Antibody Fv variants against an immunity protein 63 domain-containing protein

The target is an immunity protein 63 domain-containing protein from Flavobacteriaceae: MDILEIEKIIKNFSDLSFIGLSFKLPVYTEGDFYIIGVDYEDKIGVNHSNHSVYSLSESILFINSSLNQLLDCLLFFTKNFDFQEEYSDTLRSEKLKTIKSHFLKIDTPCLDSNTWWSYILEQVEEGIL

The starting Fv, numbered sequentially along each chain: VH: EVQLVQSGAEVKKPGASVKVSCKASGYFFLLQALHWVRQAPGQGLEWIGGINPRESKAFYRRKFQGRVTMTADTSTSTVYMELSSLRSEDTAVYYCARFDVSTKAFEYWGQGTLVTVSS VL: DVQVTQSPSSLSASVGDRVTITCRSSESIDDDDDGNYLSWYLHKPGKAPQLLIYEISSLLSGVPDRFSGSGSGTDFTLTISSLQPEDFATYYCQQKYSGVSTFGQGTKVEIK

Here is the predicted structure of the unmutated complex.
């Protein structure tokens, strides 16, 4: 997968903003990564070798096994959960179960311990995101 | 390694405000909330509230609602807690603590900041 | 609002004693998909609190195995199987429920 393929994929999501995560053109190379956007000050990169997506800051944090899987997870999340809504504990837990189940079908590794999604979904569960 | 470094001790008069900082390092600042816990002399630990640096979403114990404000600066990985309308009973050591998603508990604590409220 | 009550408020014990501290919550913590959010801390004067036990019974790495936690529903216990000189401190349980954290009032363990 090269820069042109990546740019083609993310053009369809260039207007998407997920609570600080945004895709940015042009895509460029930095070290072992194609940089495709940011999450606040953290860069988001696709690894040259394994094509997986990572958050890059003081260290490297796994997000998804591929860019397409990241986009599928983002689309499903935003369809099923609204950060501006105050859900009851019961409804929030029910929505979270649905999201986790679907994420495991899209990309099982994205919910391993110490992944970007594992932290995000824990904050959702606690009602602080 | 995870570190939480707090600002120095403060002495304030009743009715004033105090702003305490907590600078975080060694982890993904955006992914774990920072909380504030205090201990007044001769008293137990008292949770004040916390903040998710993502969106600066703060949540406060009801007792402190209206007197406390928490903010986050993601560019410096620093959280601030401001407590207003200080009273003598607000004299305490104030700790910041990181809520760890893996343990669902407060594993890492700042060194504490003594705030003294006296006339 | 969740209330968390510890018992006893203080106790005197000798090195080698078995110590039991209880924590009772006004709200059950069995409602969560990921299990229970109850933890135990040790606190000495002039130092920050130290996490001992998380998720009711899980021992934090580096904490001696003489510490153990148990319980369910609203009733929880911290046990020190053989008290050591460094264990004289104040112990707190802490419950997290719907984004709100509540500490018990503490149990001071003193040398007899």

All structures and binding effects here are computed, and would take experiments to confirm.

Step 1. Heavy-chain Glu55 to Tyr is paired with light-chain Tyr37 to Asn. Glu55 hydrogen-bonds through its backbone to target Tyr40, and Tyr37 grazes target Glu122 and Glu125. Predicted affinity after these mutations is greatly reduced, so the starting design stays. Neither new side chain can be placed reliably, leaving the cause open.

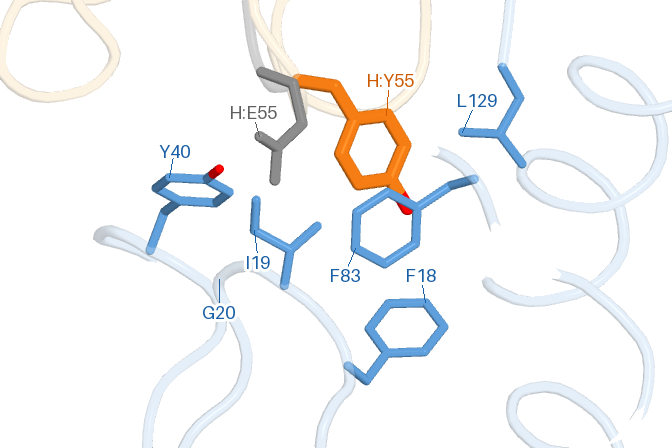
Heavy-chain Glu55 to Tyr, with the old side chain gray, the new one orange, and target residues including Ile19 and Tyr40 blue. These views use one predicted model apiece and draw its polar contacts as dashes; the text follows the consensus of the predictions, so the two can differ.

Step 2. Heavy-chain Tyr27 to Leu comes with light-chain Tyr97 to Leu. Tyr27 only brushes target Glu58, and Tyr97 has no lasting target contact. As modeled, the pair appears to impair binding severely, and it is dropped. Direct contacts do not explain this, though either tyrosine might support its loop.

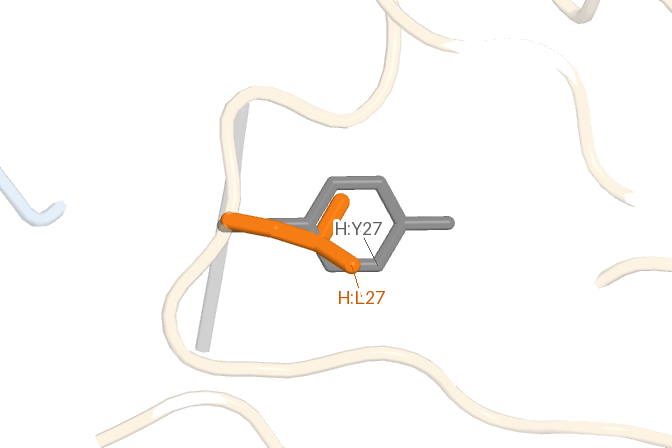
Heavy-chain Tyr27 to Leu, with no target residue close enough to draw.

Step 3. The mutations are heavy-chain Arg54 to Ser and light-chain Asp33 to Pro. Arg54 forms a salt bridge with target Asp39, lies against target Ile19, Tyr40 and Ile120, and hydrogen-bonds to the Ile19 backbone. Asp33 just reaches target Glu125. One would expect this variant to bind far more weakly than the best design so far. Its pose is uncertain, but serine probably lacks the necessary reach and charge, and the proline may also contribute.

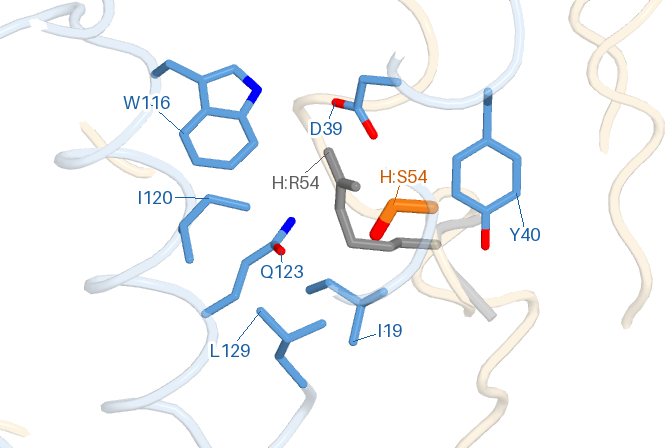
Heavy-chain Arg54 to Ser, overlaid on the earlier pose, with target Ile19, Asp39 and Tyr40.

Step 4. Heavy-chain Gly26 to Tyr accompanies heavy-chain Lys57 to Trp. The Gly26 backbone hydrogen-bonds to target Glu58, while Lys57 rests on target Ile128 and Leu129. Computed affinity falls sharply, and neither mutation is kept. No dependable pose emerges, but either bulky ring could crowd its surroundings.

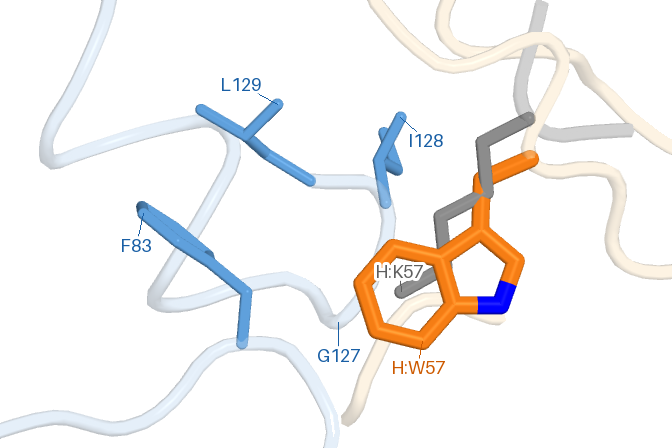
Heavy-chain Lys57 to Trp, with target Phe83, Ile128 and Leu129.

Step 5. Heavy-chain Ala33 to Val is combined with light-chain Asp33 to Ile. The alanine lightly touches target Ile128, as the aspartate does target Glu125. In the model, the combination appears to impair binding and is set aside. The new contacts are unresolved, and the faint old ones offer no explanation.

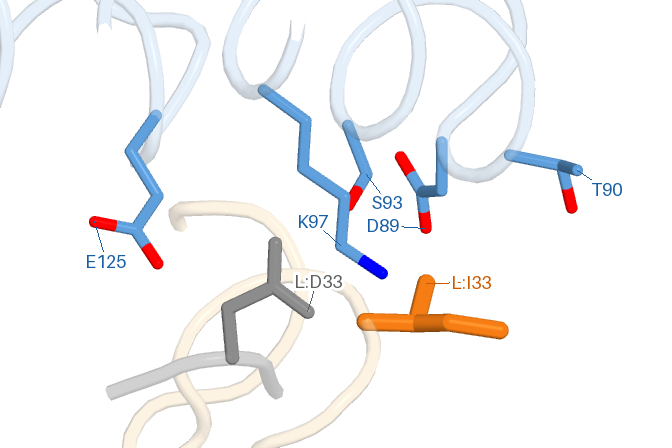
Light-chain Asp33 to Ile, overlaid on the earlier pose, with target Ser93 and Glu125.

Step 6. Heavy-chain Phe28 to Arg comes with heavy-chain Lys104 to Phe. Phe28 sits against target Ser57, Ser59 and Leu61, and Lys104, in CDR-H3, forms a salt bridge with target Glu122. The variant is expected to bind much more weakly than the best design so far. Losing the salt bridge is a plausible cause, but the pose is unreliable and the two effects cannot be separated.

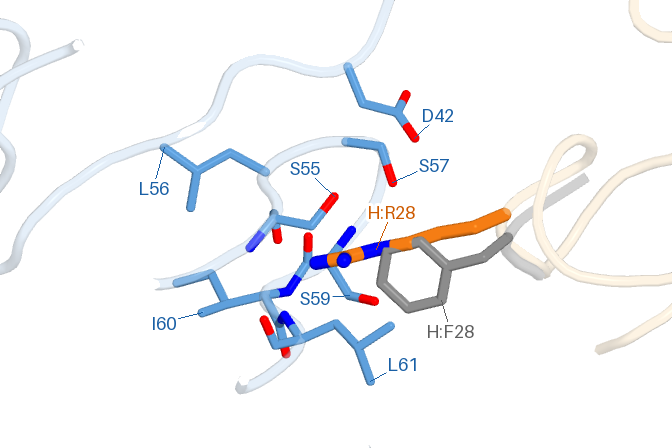
Heavy-chain Phe28 to Arg, overlaid on the earlier pose, with target Ser57, Ser59 and Leu61.

Step 7. Heavy-chain Asn52 to Glu changes a CDR-H2 residue that hydrogen-bonds to target Gln123 and the backbone of target Ile128. Predicted affinity after this mutation is far lower, so Asn52 stays. The glutamate has no clear placement. It is longer, charged and unable to donate hydrogen bonds, which probably makes it a poor match for these partners.

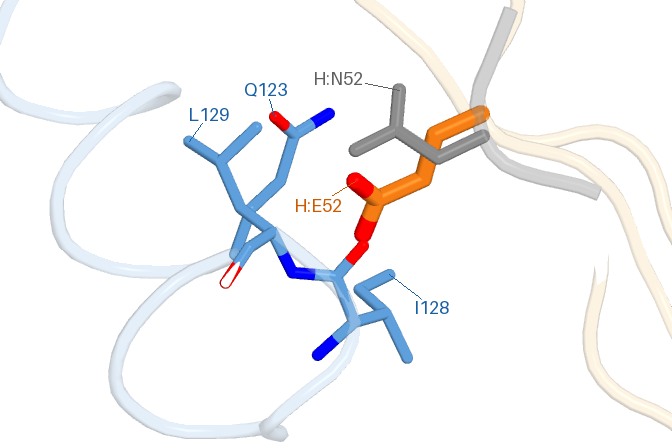
Heavy-chain Asn52 to Glu, overlaid on the earlier pose, with target Gln123 and Ile128.

Step 8. Heavy-chain Leu31 to Ile is paired with heavy-chain Val101 to Leu. Leu31 contacts target Trp116 and Tyr119, and its backbone hydrogen-bonds to target Gln123. Val101 meets Tyr119 and Glu122 on the same helical stretch of the target. The modeled pair appears to weaken binding greatly and is discarded. No firm pose is available, but so large a loss from conservative changes suggests that shape matters at one or both sites.

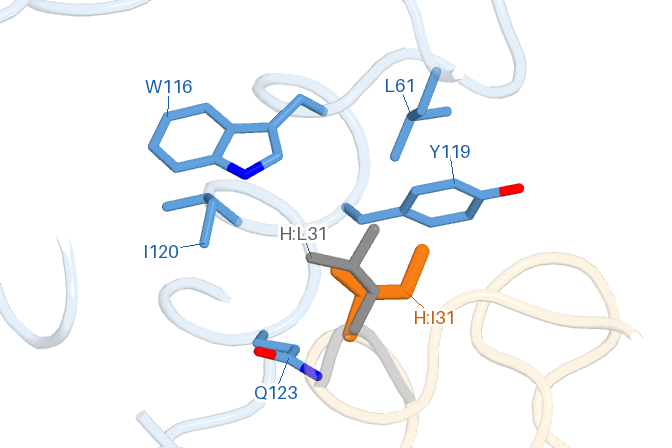
Heavy-chain Leu31 to Ile, with target Trp116, Tyr119 and Gln123.

Step 9. Heavy-chain Lys57 to Asn, on its own, replaces the side chain lying along target Ile128 and Leu129. One would expect far weaker binding than with the best design so far. The new contacts are uncertain, but lysine's long, flexible hydrocarbon stem probably covers these nonpolar residues better than a short amide can.

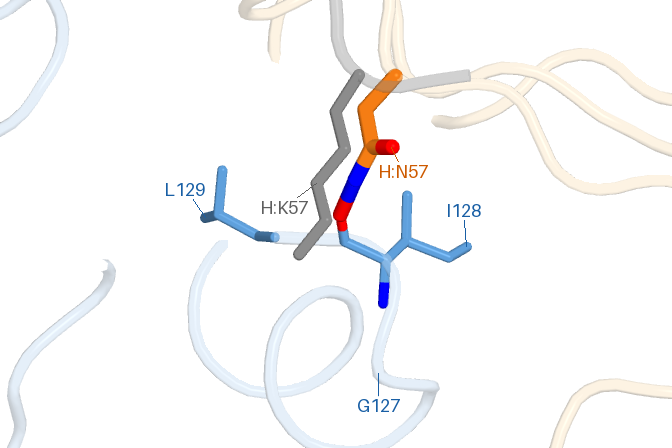
Heavy-chain Lys57 to Asn, with target Gly127, Ile128 and Leu129.

Step 10. Light-chain Ser98 to Asp alters a CDR-L3 residue that hydrogen-bonds to target Asp89. Computed affinity is greatly reduced, and the starting design remains the best design so far. Although the pose is unsettled, a likely reason is that a hydrogen-bond donor gives way to a negative charge beside another carboxylate.

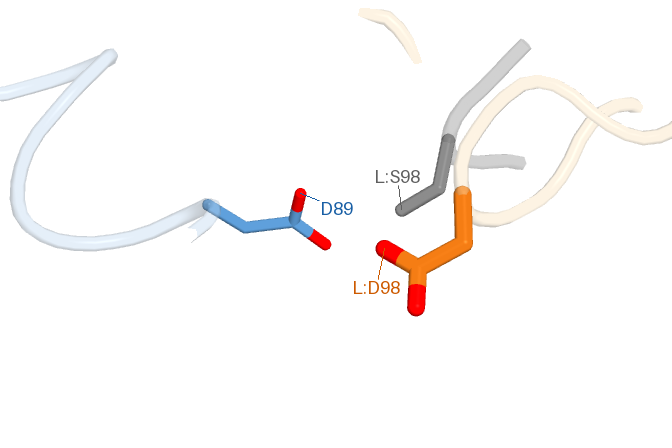
Light-chain Ser98 to Asp, overlaid on the earlier pose, with target Asp89.

Step 11. Heavy-chain Phe99 to Gln replaces a CDR-H3 ring that presses against target Glu126. As modeled, it appears to enhance binding greatly, and it is carried forward. Gln99 hydrogen-bonds to Glu126, and heavy-chain Lys104 gains a salt bridge to that same glutamate, while heavy-chain Gln32 loses its packing against target Tyr119. The carboxylate probably prefers polar partners to a nonpolar ring.

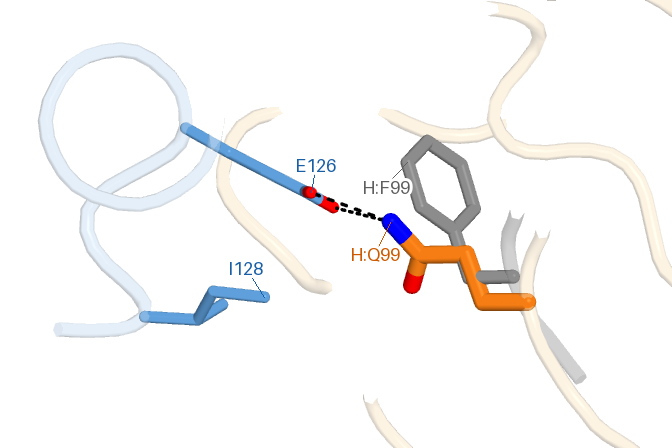
Heavy-chain Phe99 to Gln, with target Glu126 and Ile128.

Step 12. Heavy-chain Asn52 to Tyr accompanies heavy-chain Arg54 to Met. Asn52 hydrogen-bonds to target Gln123 and Ile128, while Arg54 pairs with target Asp39 amid target Ile19, Tyr40, Ile120 and Leu129. The variant is expected to bind far more weakly than the best design so far. Its geometry is uncertain, but methionine cannot keep the salt bridge, and tyrosine may be too large.

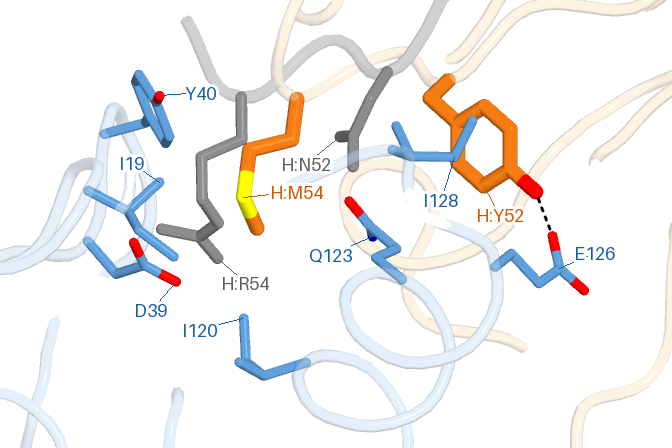
Heavy-chain Arg54 to Met and Asn52 to Tyr, with target Asp39, Gln123 and Ile128.

Step 13. The mutations are heavy-chain Leu31 to Phe and heavy-chain Asn52 to Phe. Leu31 lies against target Trp116, Tyr119 and Ile120. Both old residues hydrogen-bond to target Gln123, and Asn52 also to target Ile128. Predicted affinity drops steeply, so neither is kept. The rings cannot be positioned with confidence, but crowding and the loss of asparagine's hydrogen bonds are plausible causes.

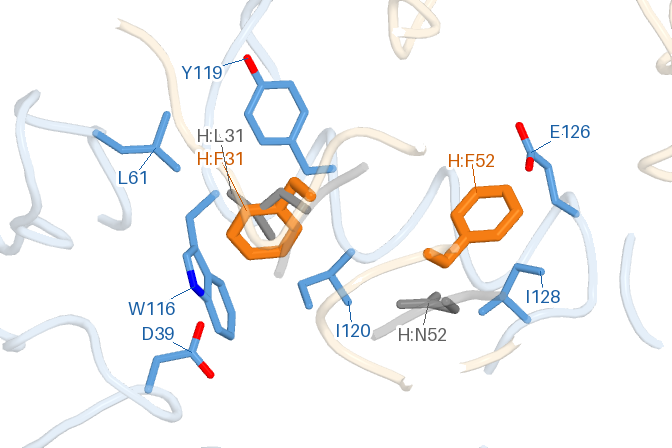
Heavy-chain Leu31 to Phe and Asn52 to Phe, with target Trp116, Tyr119 and Ile128.

Step 14. Heavy-chain Gln32 to Tyr is combined with light-chain Ser98 to Tyr. In the best design so far, Gln32 only skims target Tyr119 and Gln123, as Ser98 does target Asp89 and Glu126. The modeled pair appears to enhance binding, and both are carried forward. Tyr32 hydrogen-bonds to target Tyr119, while Tyr98 rests against Asp89 and Glu126 and hydrogen-bonds to target Ser93. Heavy-chain Leu31 also gains contact with target Leu61. The tyrosines probably span gaps, though their separate contributions are unknown.

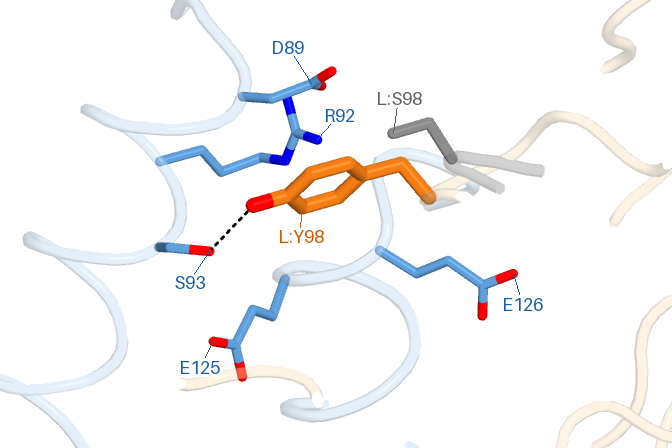
Light-chain Ser98 to Tyr, with target Asp89, Ser93 and Glu126.

Step 15. Heavy-chain Phe28 to Arg comes with light-chain Asp33 to Arg. Phe28 contacts target Ser57, Ser59 and Leu61, while Asp33 has no stable target partner. One would expect tighter binding than with the best design so far, and both mutations are kept. Arg28 forms a salt bridge with target Asp42, hydrogen-bonds to target Ser55 and the Ser55 and Ser59 backbones, and still lies against Ser57 and Leu61. Arg33 grazes target Ser93, Glu122 and Glu125, and heavy-chain Lys57 loses its packing against target Ile128. Both arginines plausibly suit this acidic surface. This points to heavy-chain Lys104 to Phe as the liability in step 6, although the backgrounds differ.

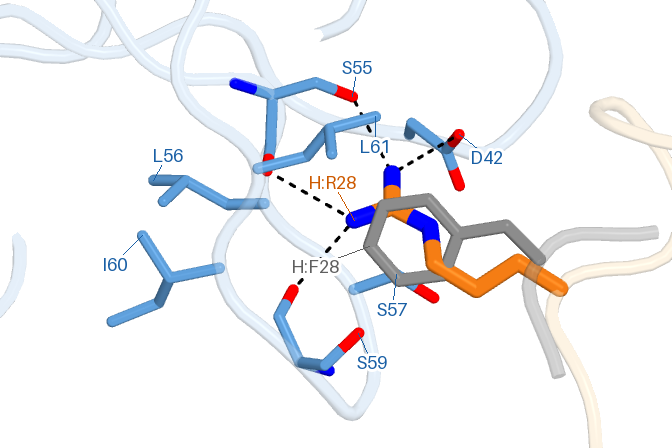
Heavy-chain Phe28 to Arg, with target Asp42, Ser55, Ser59 and Leu61.

Step 16. Heavy-chain Gln99 to Phe restores the starting residue where glutamine hydrogen-bonds to target Glu126. Predicted affinity after the reversal is reduced, so Gln99 stays. The ring hardly reaches Glu126, heavy-chain Lys104 loses its salt bridge there, and heavy-chain Arg28 slips off target Ser57. Renewed contacts from heavy-chain Tyr32 and Lys57 to target Tyr119 and Ile128 apparently do not make up for the glutamate's lost polar partners.

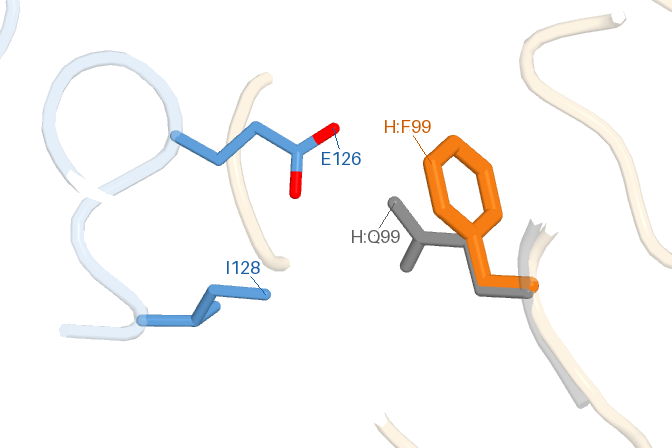
Heavy-chain Gln99 to Phe, with target Glu126 and Ile128.

Step 17. Heavy-chain Glu55 to Trp is paired with heavy-chain Val101 to Tyr. Glu55 touches target Ile19 and hydrogen-bonds to target Tyr40, while Val101 meets target Tyr119 and Glu122. As modeled, the pair appears to impair binding severely and is dropped. Trp55 contacts target Phe18, Ile19, Phe83 and Leu129 but makes no bonds to Tyr40, and Tyr101 adds contact with target Glu126. Heavy-chain Arg54 gains other contacts but loses its packing against Ile19 and Tyr40, suggesting that the added bulk displaces it.

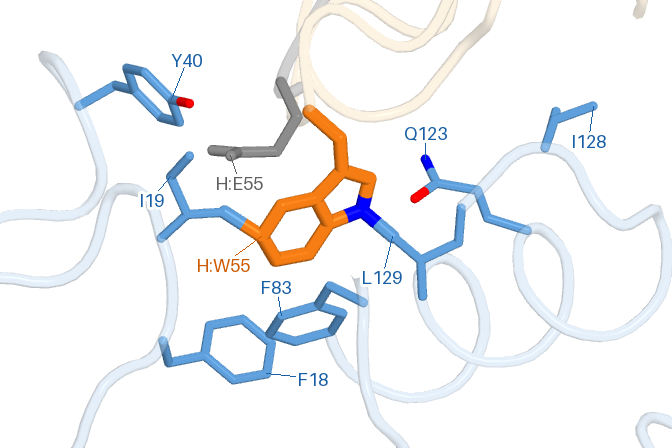
Heavy-chain Glu55 to Trp, with target Phe18, Ile19, Tyr40 and Phe83.

The best design overall carries heavy-chain Phe28 to Arg, Gln32 to Tyr and Phe99 to Gln, plus light-chain Asp33 to Arg and Ser98 to Tyr. It has a confidently modeled interface and is predicted to bind far better than the start: VH: EVQLVQSGAEVKKPGASVKVSCKASGYRFLLYALHWVRQAPGQGLEWIGGINPRESKAFYRRKFQGRVTMTADTSTSTVYMELSSLRSEDTAVYYCARQDVSTKAFEYWGQGTLVTVSS VL: DVQVTQSPSSLSASVGDRVTITCRSSESIDDDRDGNYLSWYLHKPGKAPQLLIYEISSLLSGVPDRFSGSGSGTDFTLTISSLQPEDFATYYCQQKYYGVSTFGQGTKVEIK

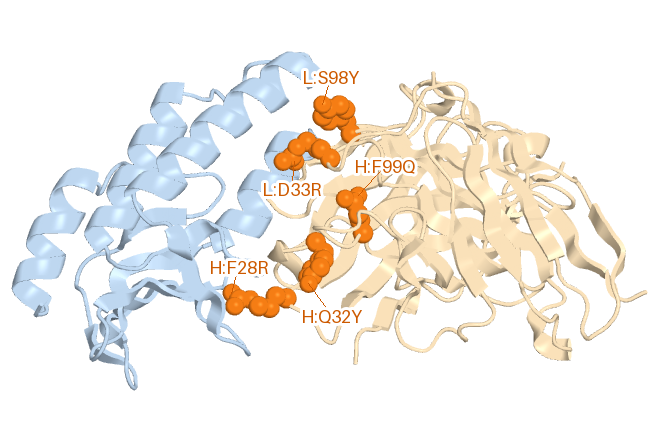
The final complex, with the target pale blue, the binder pale orange and side chains that differ from the start as orange spheres.

The predictions favor polar and positive partners for this target's carboxylates. The clearest case is heavy-chain Gln99 at target Glu126, joined by light-chain Lys96 and by heavy-chain Lys104, which also pairs with target Glu122. Heavy-chain Arg54 and Arg28 supply long, positive side chains for target Asp39 and Asp42, and light-chain Tyr98 covers target Asp89, although these three are tested only alongside other mutations.

Elsewhere, the models favor a close fit from the heavy chain: a small amide at Asn52 for target Gln123 and Ile128, aliphatic Leu31 and Val101 around target Tyr119, and the long stem of Lys57 against target Leu129. They disfavor acids at heavy-chain 52 or light-chain 98, phenylalanine at heavy-chain 99 and a short amide at heavy-chain 57. Every pair that adds an aromatic ring at heavy-chain 52, 55 or 57 is also predicted to bind far more weakly.